Substitutions in a minibinder against a RiboL-PSP-HEPN domain-containing protein

The starting design was an 80-residue minibinder with two helices joined by an acidic loop, and it had no reliably modelled position on its target. That target was a RiboL-PSP-HEPN domain-containing protein from Mycolicibacter arupensis, possibly one domain of it. All structures and binding effects here were computed, and however plausible, none was measured.

Target sequence: MSPELLAHFARYLAVLISGYIEQSVKELIREYSRRQGDSRVQRLVGKHVERFRNIDNDKLKQMLDALDPAWWPMLEAAHADDLEALGSIATLRNNISHGGDSGVSLIVVKGYLERIENVVRWLVALLDPPPT

Starting binder sequence: EDDDYKLFLDILFEIYGRLQALLRRSSSDDDDDDDDDDDDFREDLRQIEKDAEEALREYLESSSEEKKDKKKKKKKKKKK

Predicted starting complex, target first:
């Protein structure tokens, strides 16, 4: 596979991974608000999360801080390295560089996905904990 | 090499599985979901599908002559 095609595939996968975590976080927050039982709060939360696009670490922090400012430091303490992958994915998604001179390999992108999945799993445990 | 192509497909299908699980979780938990919310998410999923299909088509078009002799494995069902 040529370096140019590899870079194209890696950037494309980064777009998909970015969409995956963005939709996961939005859905988790929407379901969290549904458990509160007030439809007006649900609507307000829904409109709030819809405004977030092209998620990165700053936006994820803003989304969590809106619910509880203690949550971001907890996530950062537990998964700082995994959050670096979110930053790398956001950079790949936003960076429309021509060609891939020394582009990110597909194995590195797979590593980013695994780290992103750790973040999503942590958020599931936080926002949708198993019943006691 | 073929390893790069297989790795790309592996990652793509893993992401797809995650997105499909997310969609099913949203649908099966609620009886009367807001139609607009589901439509937006499903539209995003369709766009991701189209983008993936386009990227794959570009790859195959660029290197299809090199990979013309793809082994098609039709595994016979084991009879017992």
């Amino acid at each position: 596979m040529s370096p140019e095609l590899l870079a194209h595939f890696a950037r494309y996968l980064a777009v998909l991974i970015s969409g995956y975590i963005e939709q996961s976080v939005k859905e988790l927050i929407r379901e969290y608000s549904r458990r509160q039982g007030d439809s007006r709060v649900q609507r307000l939360v829904g409109k709030h999360v819809e405004r977030f696009r092209n998620i990165d670490n700053d936006k994820l922090k803003q989304m969590l801080d809106a619910l509880d400012p203690a949550w971001w430091p907890m996530l950062e303490a537990a998964h700082a390295d995994d959050l670096e992958a979110l930053g790398s994915i956001a950079t790949l998604r936003n960076n429309i560089s021509h060609g891939g001179d020394s582009g990110v390999s597909l194995i590195v992108v797979k590593g980013y996905l695994e780290r992103i999945e750790n973040v999503v799993r942590w958020l599931v445990a936080l926002l949708d904990p198993p019943p006691t | 090499e073929d390893d790069d192509y297989k790795l790309f497909l592996d990652i793509l299908f893993e992401i797809y599985g995650r997105l499909q699980a997310l969609l099913r979780r949203s649908s099966s938990d609620d009886d009367d979901d807001d139609d607009d919310d589901d439509d937006d998410f499903r539209e995003d999923l369709r766009q991701i599908e189209k983008d993936a299909e386009e990227a794959l088509r570009e790859y195959l078009e660029s290197s299809s002559e090199e990979k013309k002799d793809k082994k098609k494995k039709k595994k016979k069902k084991k009879k017992k």

Each variant was made from, and compared with, the best design so far, called the template. Residues belong to the binder unless marked as the target's.

1. I15K+R25Y+F41W was expected to hurt binding. I15 and R25 lay in the first helix and F41 in the second. Neither template nor variant settled convincingly on the target, so no contact could explain the result.

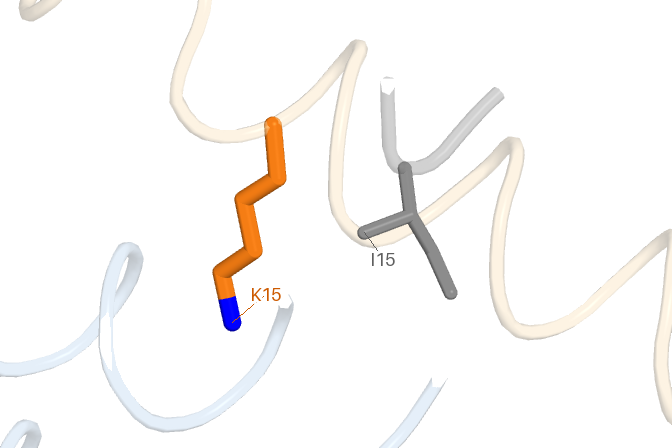
I15K is shown with the old binder overlaid on the new pose and no target residue near enough to draw; close-ups colour old side chains gray, new ones orange and target residues blue. The close-ups each come from a single predicted structure, whose polar contacts are dashed; only those that persist from model to model count as bonds in the text.

2. F8I+R25I was predicted to be deleterious. It placed branched aliphatic side chains at an aromatic and a charged position in the first helix. The binder's placement remained uncertain, leaving the cause unknown.

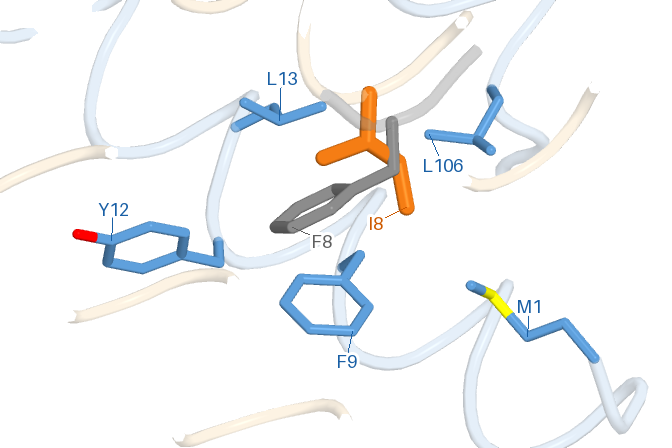
F8I is shown with target M1, F9, Y12, L13 and L106.

3. L7Y+E14Q+E58M was expected to reduce affinity. It enlarged one first-helix side chain and removed an acid from each helix, again without a dependable interface to interpret. The starting design remained the template.

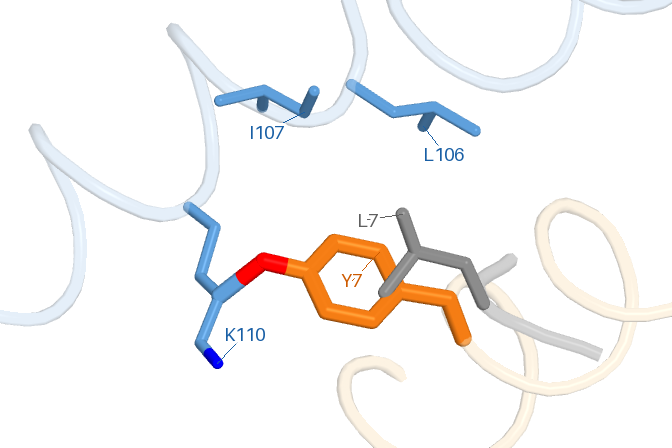
L7Y is shown with target L106, I107 and K110.

4. D40R+D44F, in the second helix, was predicted to be beneficial and became the template. The binder now took a defined position, with F44 against target L16 and R40 near the like-charged target R53. Replacing an acid with an aromatic ring plausibly supplied a hydrophobic anchor, although neither substitution was tested alone.

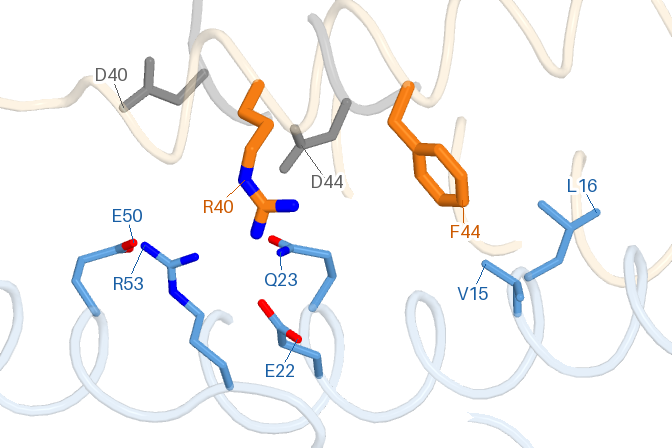
D44F and D40R are shown with target V15, L16, Q23, E50 and R53.

5. I15L+D37S+F41M was expected to hurt. L15 kept the contacts of I15 with target L16, I17 and L113 and added target Y20, while M41 met target Q23 as F41 had. In the second helix, D37 had formed a salt bridge with target R53, whereas S37 only grazed target E50. Losing that charge pair may have outweighed the added packing.

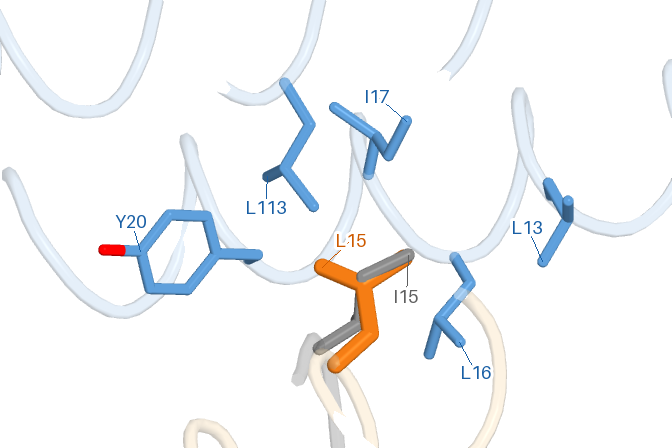
I15L is shown with target L16, I17, Y20 and L113.

6. For L19E+D31Q, the prediction was reduced affinity. L19, in the first helix, had rested against target Y20, while loop residue D31 had no lasting contact. The variant could no longer be placed reliably, perhaps because glutamate was a poor substitute for an aliphatic side chain beside that ring.

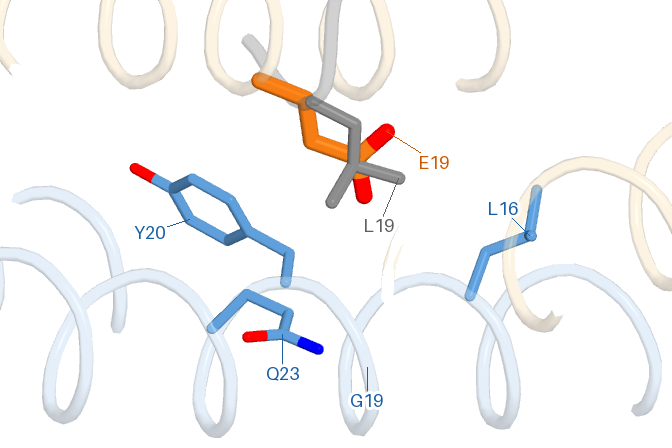
L19E is shown with target L16, G19, Y20 and Q23.

7. F8S+L19Y was predicted to be strongly deleterious. F8 had filled a hydrophobic patch formed by target F9, Y12, L13 and L106, and L19 had met target Y20. The defined binding mode disappeared. Serine was probably too small and polar for the patch, though the bulkier Y19 could also have contributed.

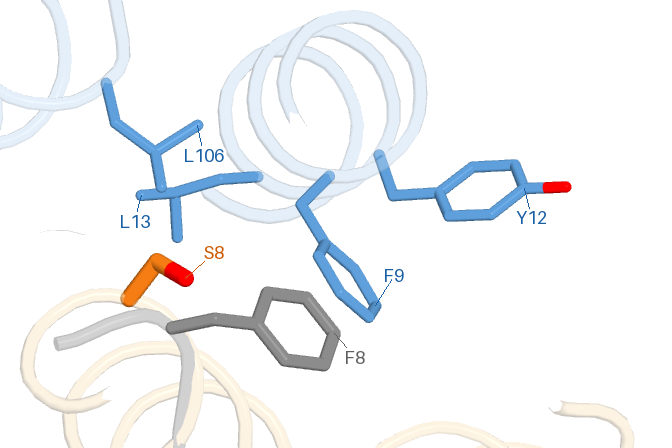
F8S is shown with target F9, Y12, L13 and L106.

8. R18L+A55L was expected to enhance affinity and was carried forward. In the first helix, L18 lay against target Y20 and E117 as R18 had, but gave up the salt bridge to the latter. Second-helix position 55 made no persistent contact before or after. Elsewhere, I11 gained target L106 and L12 lost target L13. Leucine may have suited the aromatic neighbour better, but its contribution was not isolated.

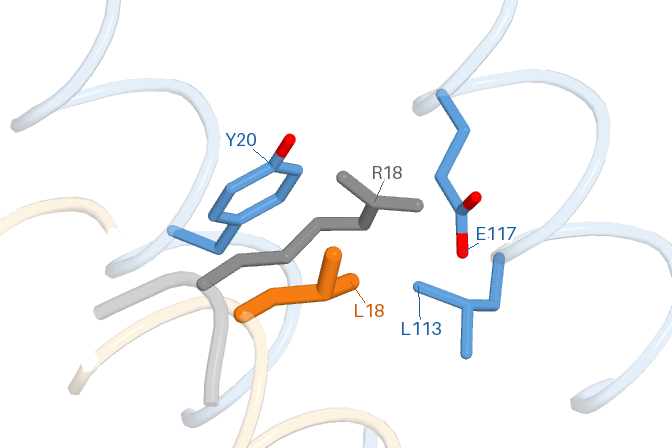
R18L is shown with target Y20, L113 and E117.

9. I15L+D37G was expected to hurt binding. L15 reproduced the contacts of I15. In this template D37 formed salt bridges with target K26 and R30, and glycine lost both, only brushing target E50. The missing charge, along with glycine's low helix propensity, offered a likely explanation.

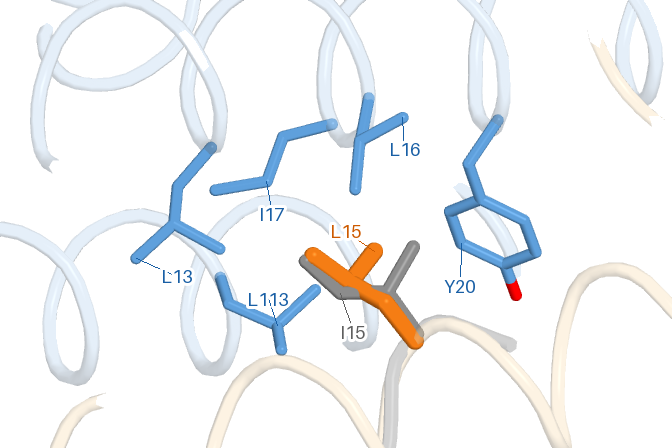
I15L is shown with target L13, L16, I17 and L113.

10. D4E+L12E+R25Y, all in the first helix, was predicted to be deleterious. E4 still met target M1, and E12 hydrogen-bonded to target Y12, which L12 had scarcely reached. Y25 traded the salt bridges of R25 with target E31 and D128 for packing against target L28 and E31 and a hydrogen bond to target D128. The binder shifted: Y16 reached target L16, but D51 lost target Y12 and D37 lost target E50. The new contacts apparently did not repay these losses.

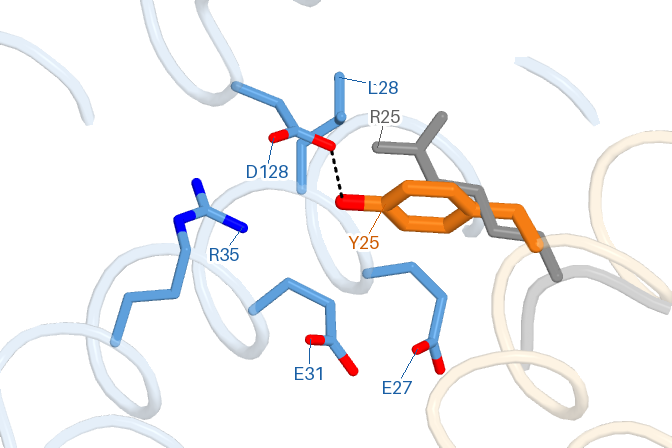
R25Y is shown with target E27, L28, E31, R35 and D128.

11. Lower affinity was expected for F8M+L19M+S26V. M8 kept target F9 and reached target L106, but lost the contacts of F8 with target Y12 and L13. M19 still met target Y20, while loop residue V26 lacked the hydrogen bond from S26 to target E27. Other contacts were both gained and lost, so the missing ring and hydroxyl were only possible causes.

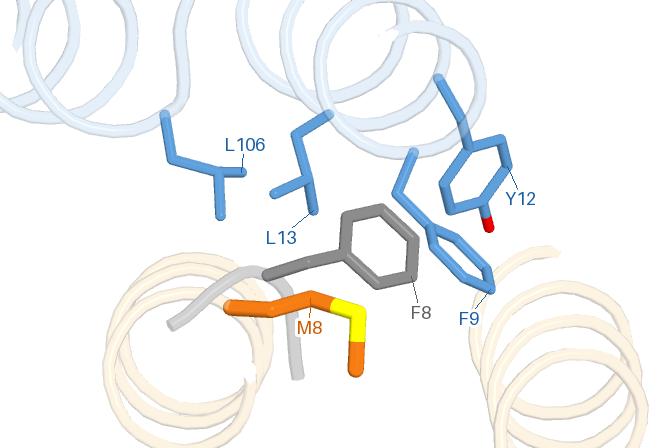
F8M is shown with target F9, Y12, L13 and L106.

12. Y5F+I11Q+F41Q was expected to reduce affinity sharply. In the first helix, Y5 had contacted target M1 and F9, and I11 had sat among target L13, L106 and K110; F41 had covered target Q23. No trustworthy placement survived. Putting polar glutamine at two packing positions probably mattered more than removing a hydroxyl.

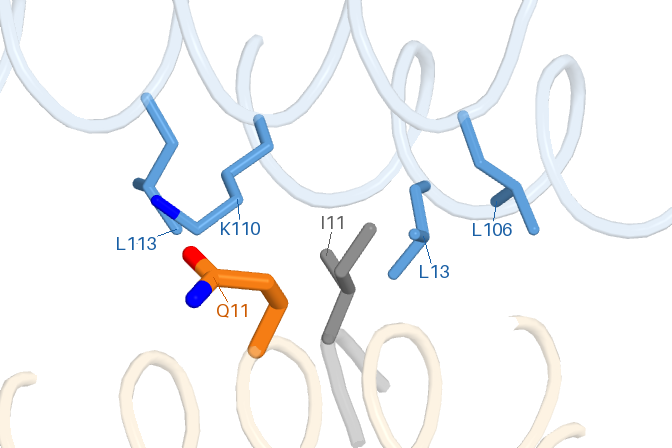
I11Q is shown with target L13, L106, K110 and L113.

13. D36H+F44Y, in the second helix, was predicted to be deleterious. H36 made no stable contact, removing the like-charge approach of D36 to target E50. F44 had lain against target G19, whereas Y44 only skimmed target V15, L16 and G19. L55 gained target F9 and D37 lost target E50. The added hydroxyl may have hindered close seating on this nonpolar surface.

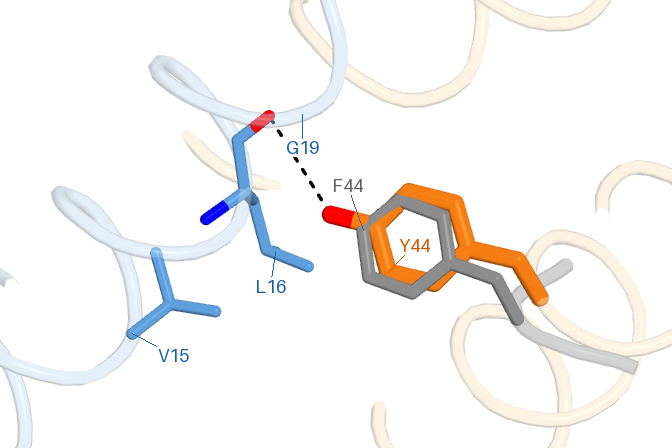
F44Y is shown with target V15, L16 and G19.

14. Y5I+I11Y+R40M was expected to hurt substantially. R40 had no consistent partner in this template, but Y5 and I11 both packed against the target, and the variant had no dependable binding position. Tyrosine may have been too bulky between target L13, L106 and K110, or isoleucine too small to cover target M1 and F9.

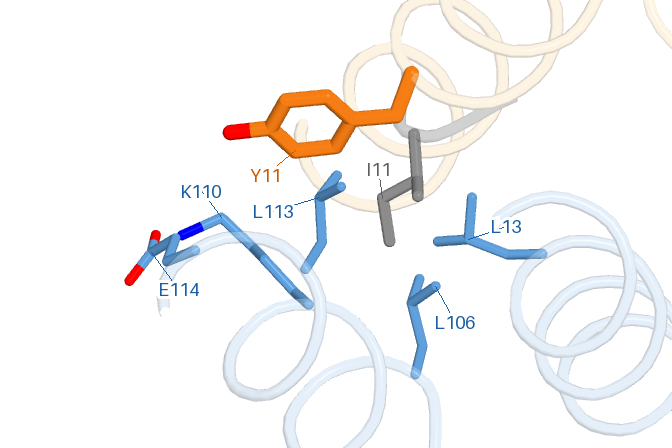
I11Y is shown with target L13, L106, K110 and L113.

15. F13Y+I48V+S64G was expected to help, and it became the template. Second-helix V48 touched target L16 just as I48 had. Position 13 in the first helix and position 64 in a loop had no sustained target contact in either design. The contacts therefore did not explain the gain.

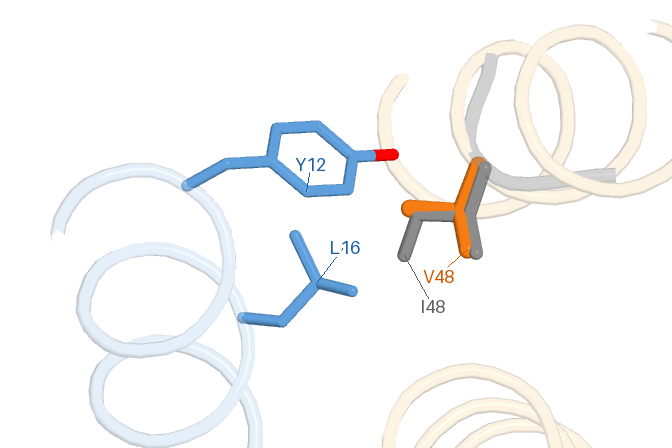
I48V is shown with target Y12 and L16.

16. I15L+S26A+D29S was predicted to reduce affinity. L15 matched the contacts of I15, and A26, like S26, just reached target E27. Loop residue S29 gained a hydrogen bond to target R34, and R25 and L55 added packing. These contacts did not account for the loss, though I15L had also appeared in two earlier unfavorable variants.

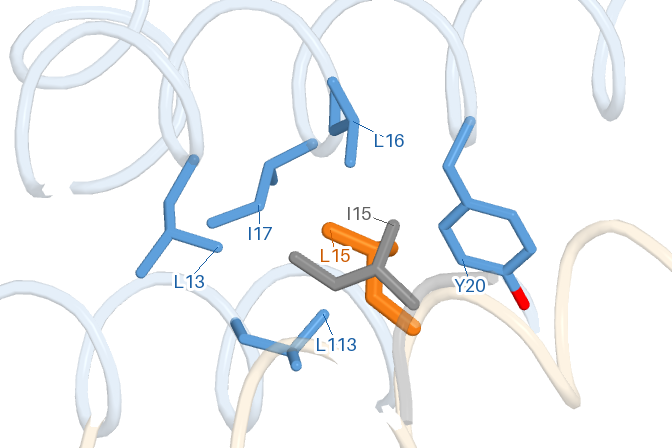
I15L is shown with target L13, L16, I17 and L113.

17. A large loss of affinity was expected for D37L+F44Y. L37 could not keep the salt bridges of D37 with target K26 and R30, and Y44 retained target L16 but lost target G19. A new salt bridge between D10 and target K110 apparently did not compensate. Both changes echoed earlier losses at these positions.

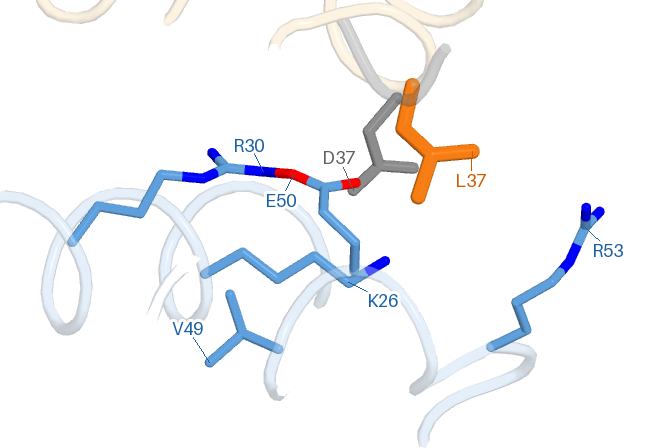
D37L is shown with target K26, R30, V49, E50 and R53.

The best design was variant 15, which carried F13Y+R18L+D40R+D44F+I48V+A55L+S64G. It had a confidently modelled interface and was predicted to bind far better than the starting design.

Final binder sequence: EDDDYKLFLDILYEIYGLLQALLRRSSSDDDDDDDDDDDRFREFLRQVEKDAEELLREYLESSGEEKKDKKKKKKKKKKK

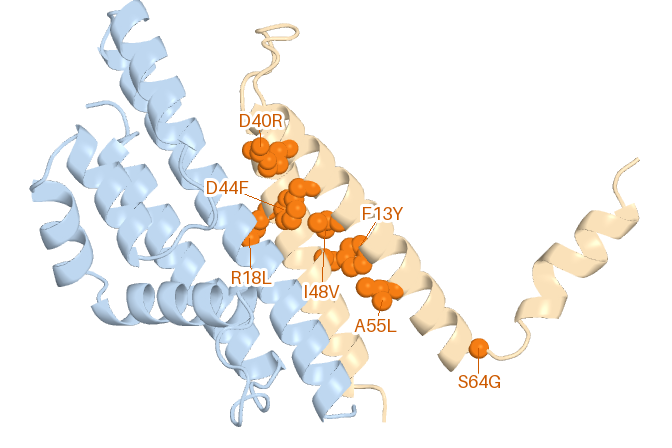
The final complex is shown with the target pale blue, the binder pale orange and the side chains differing from the start as orange spheres.

The predictions favored a hydrophobic stripe along the first helix. Aromatic Y5 and F8 covered the patch around target F9, branched I11 and I15 met target L13, L16, I17, L106 and L113, and leucines at 18 and 19 lay against target Y20. On the second helix, they favored phenylalanine at 44 over target L16 and G19, with aliphatic V48 nearby and F41 against target Q23.

Charged residues complemented this core: D37 paired with target K26 and R30, R25 with target E31 and D128, and E14 with target K110, while D51 hydrogen-bonded to target Y12. The predictions argued against removing the acid at 37, replacing F8, putting polar or bulky residues at 11, adding charge at 19, or using leucine at 15 or tyrosine at 44. Because every variant combined substitutions, these single-position preferences remained inferences.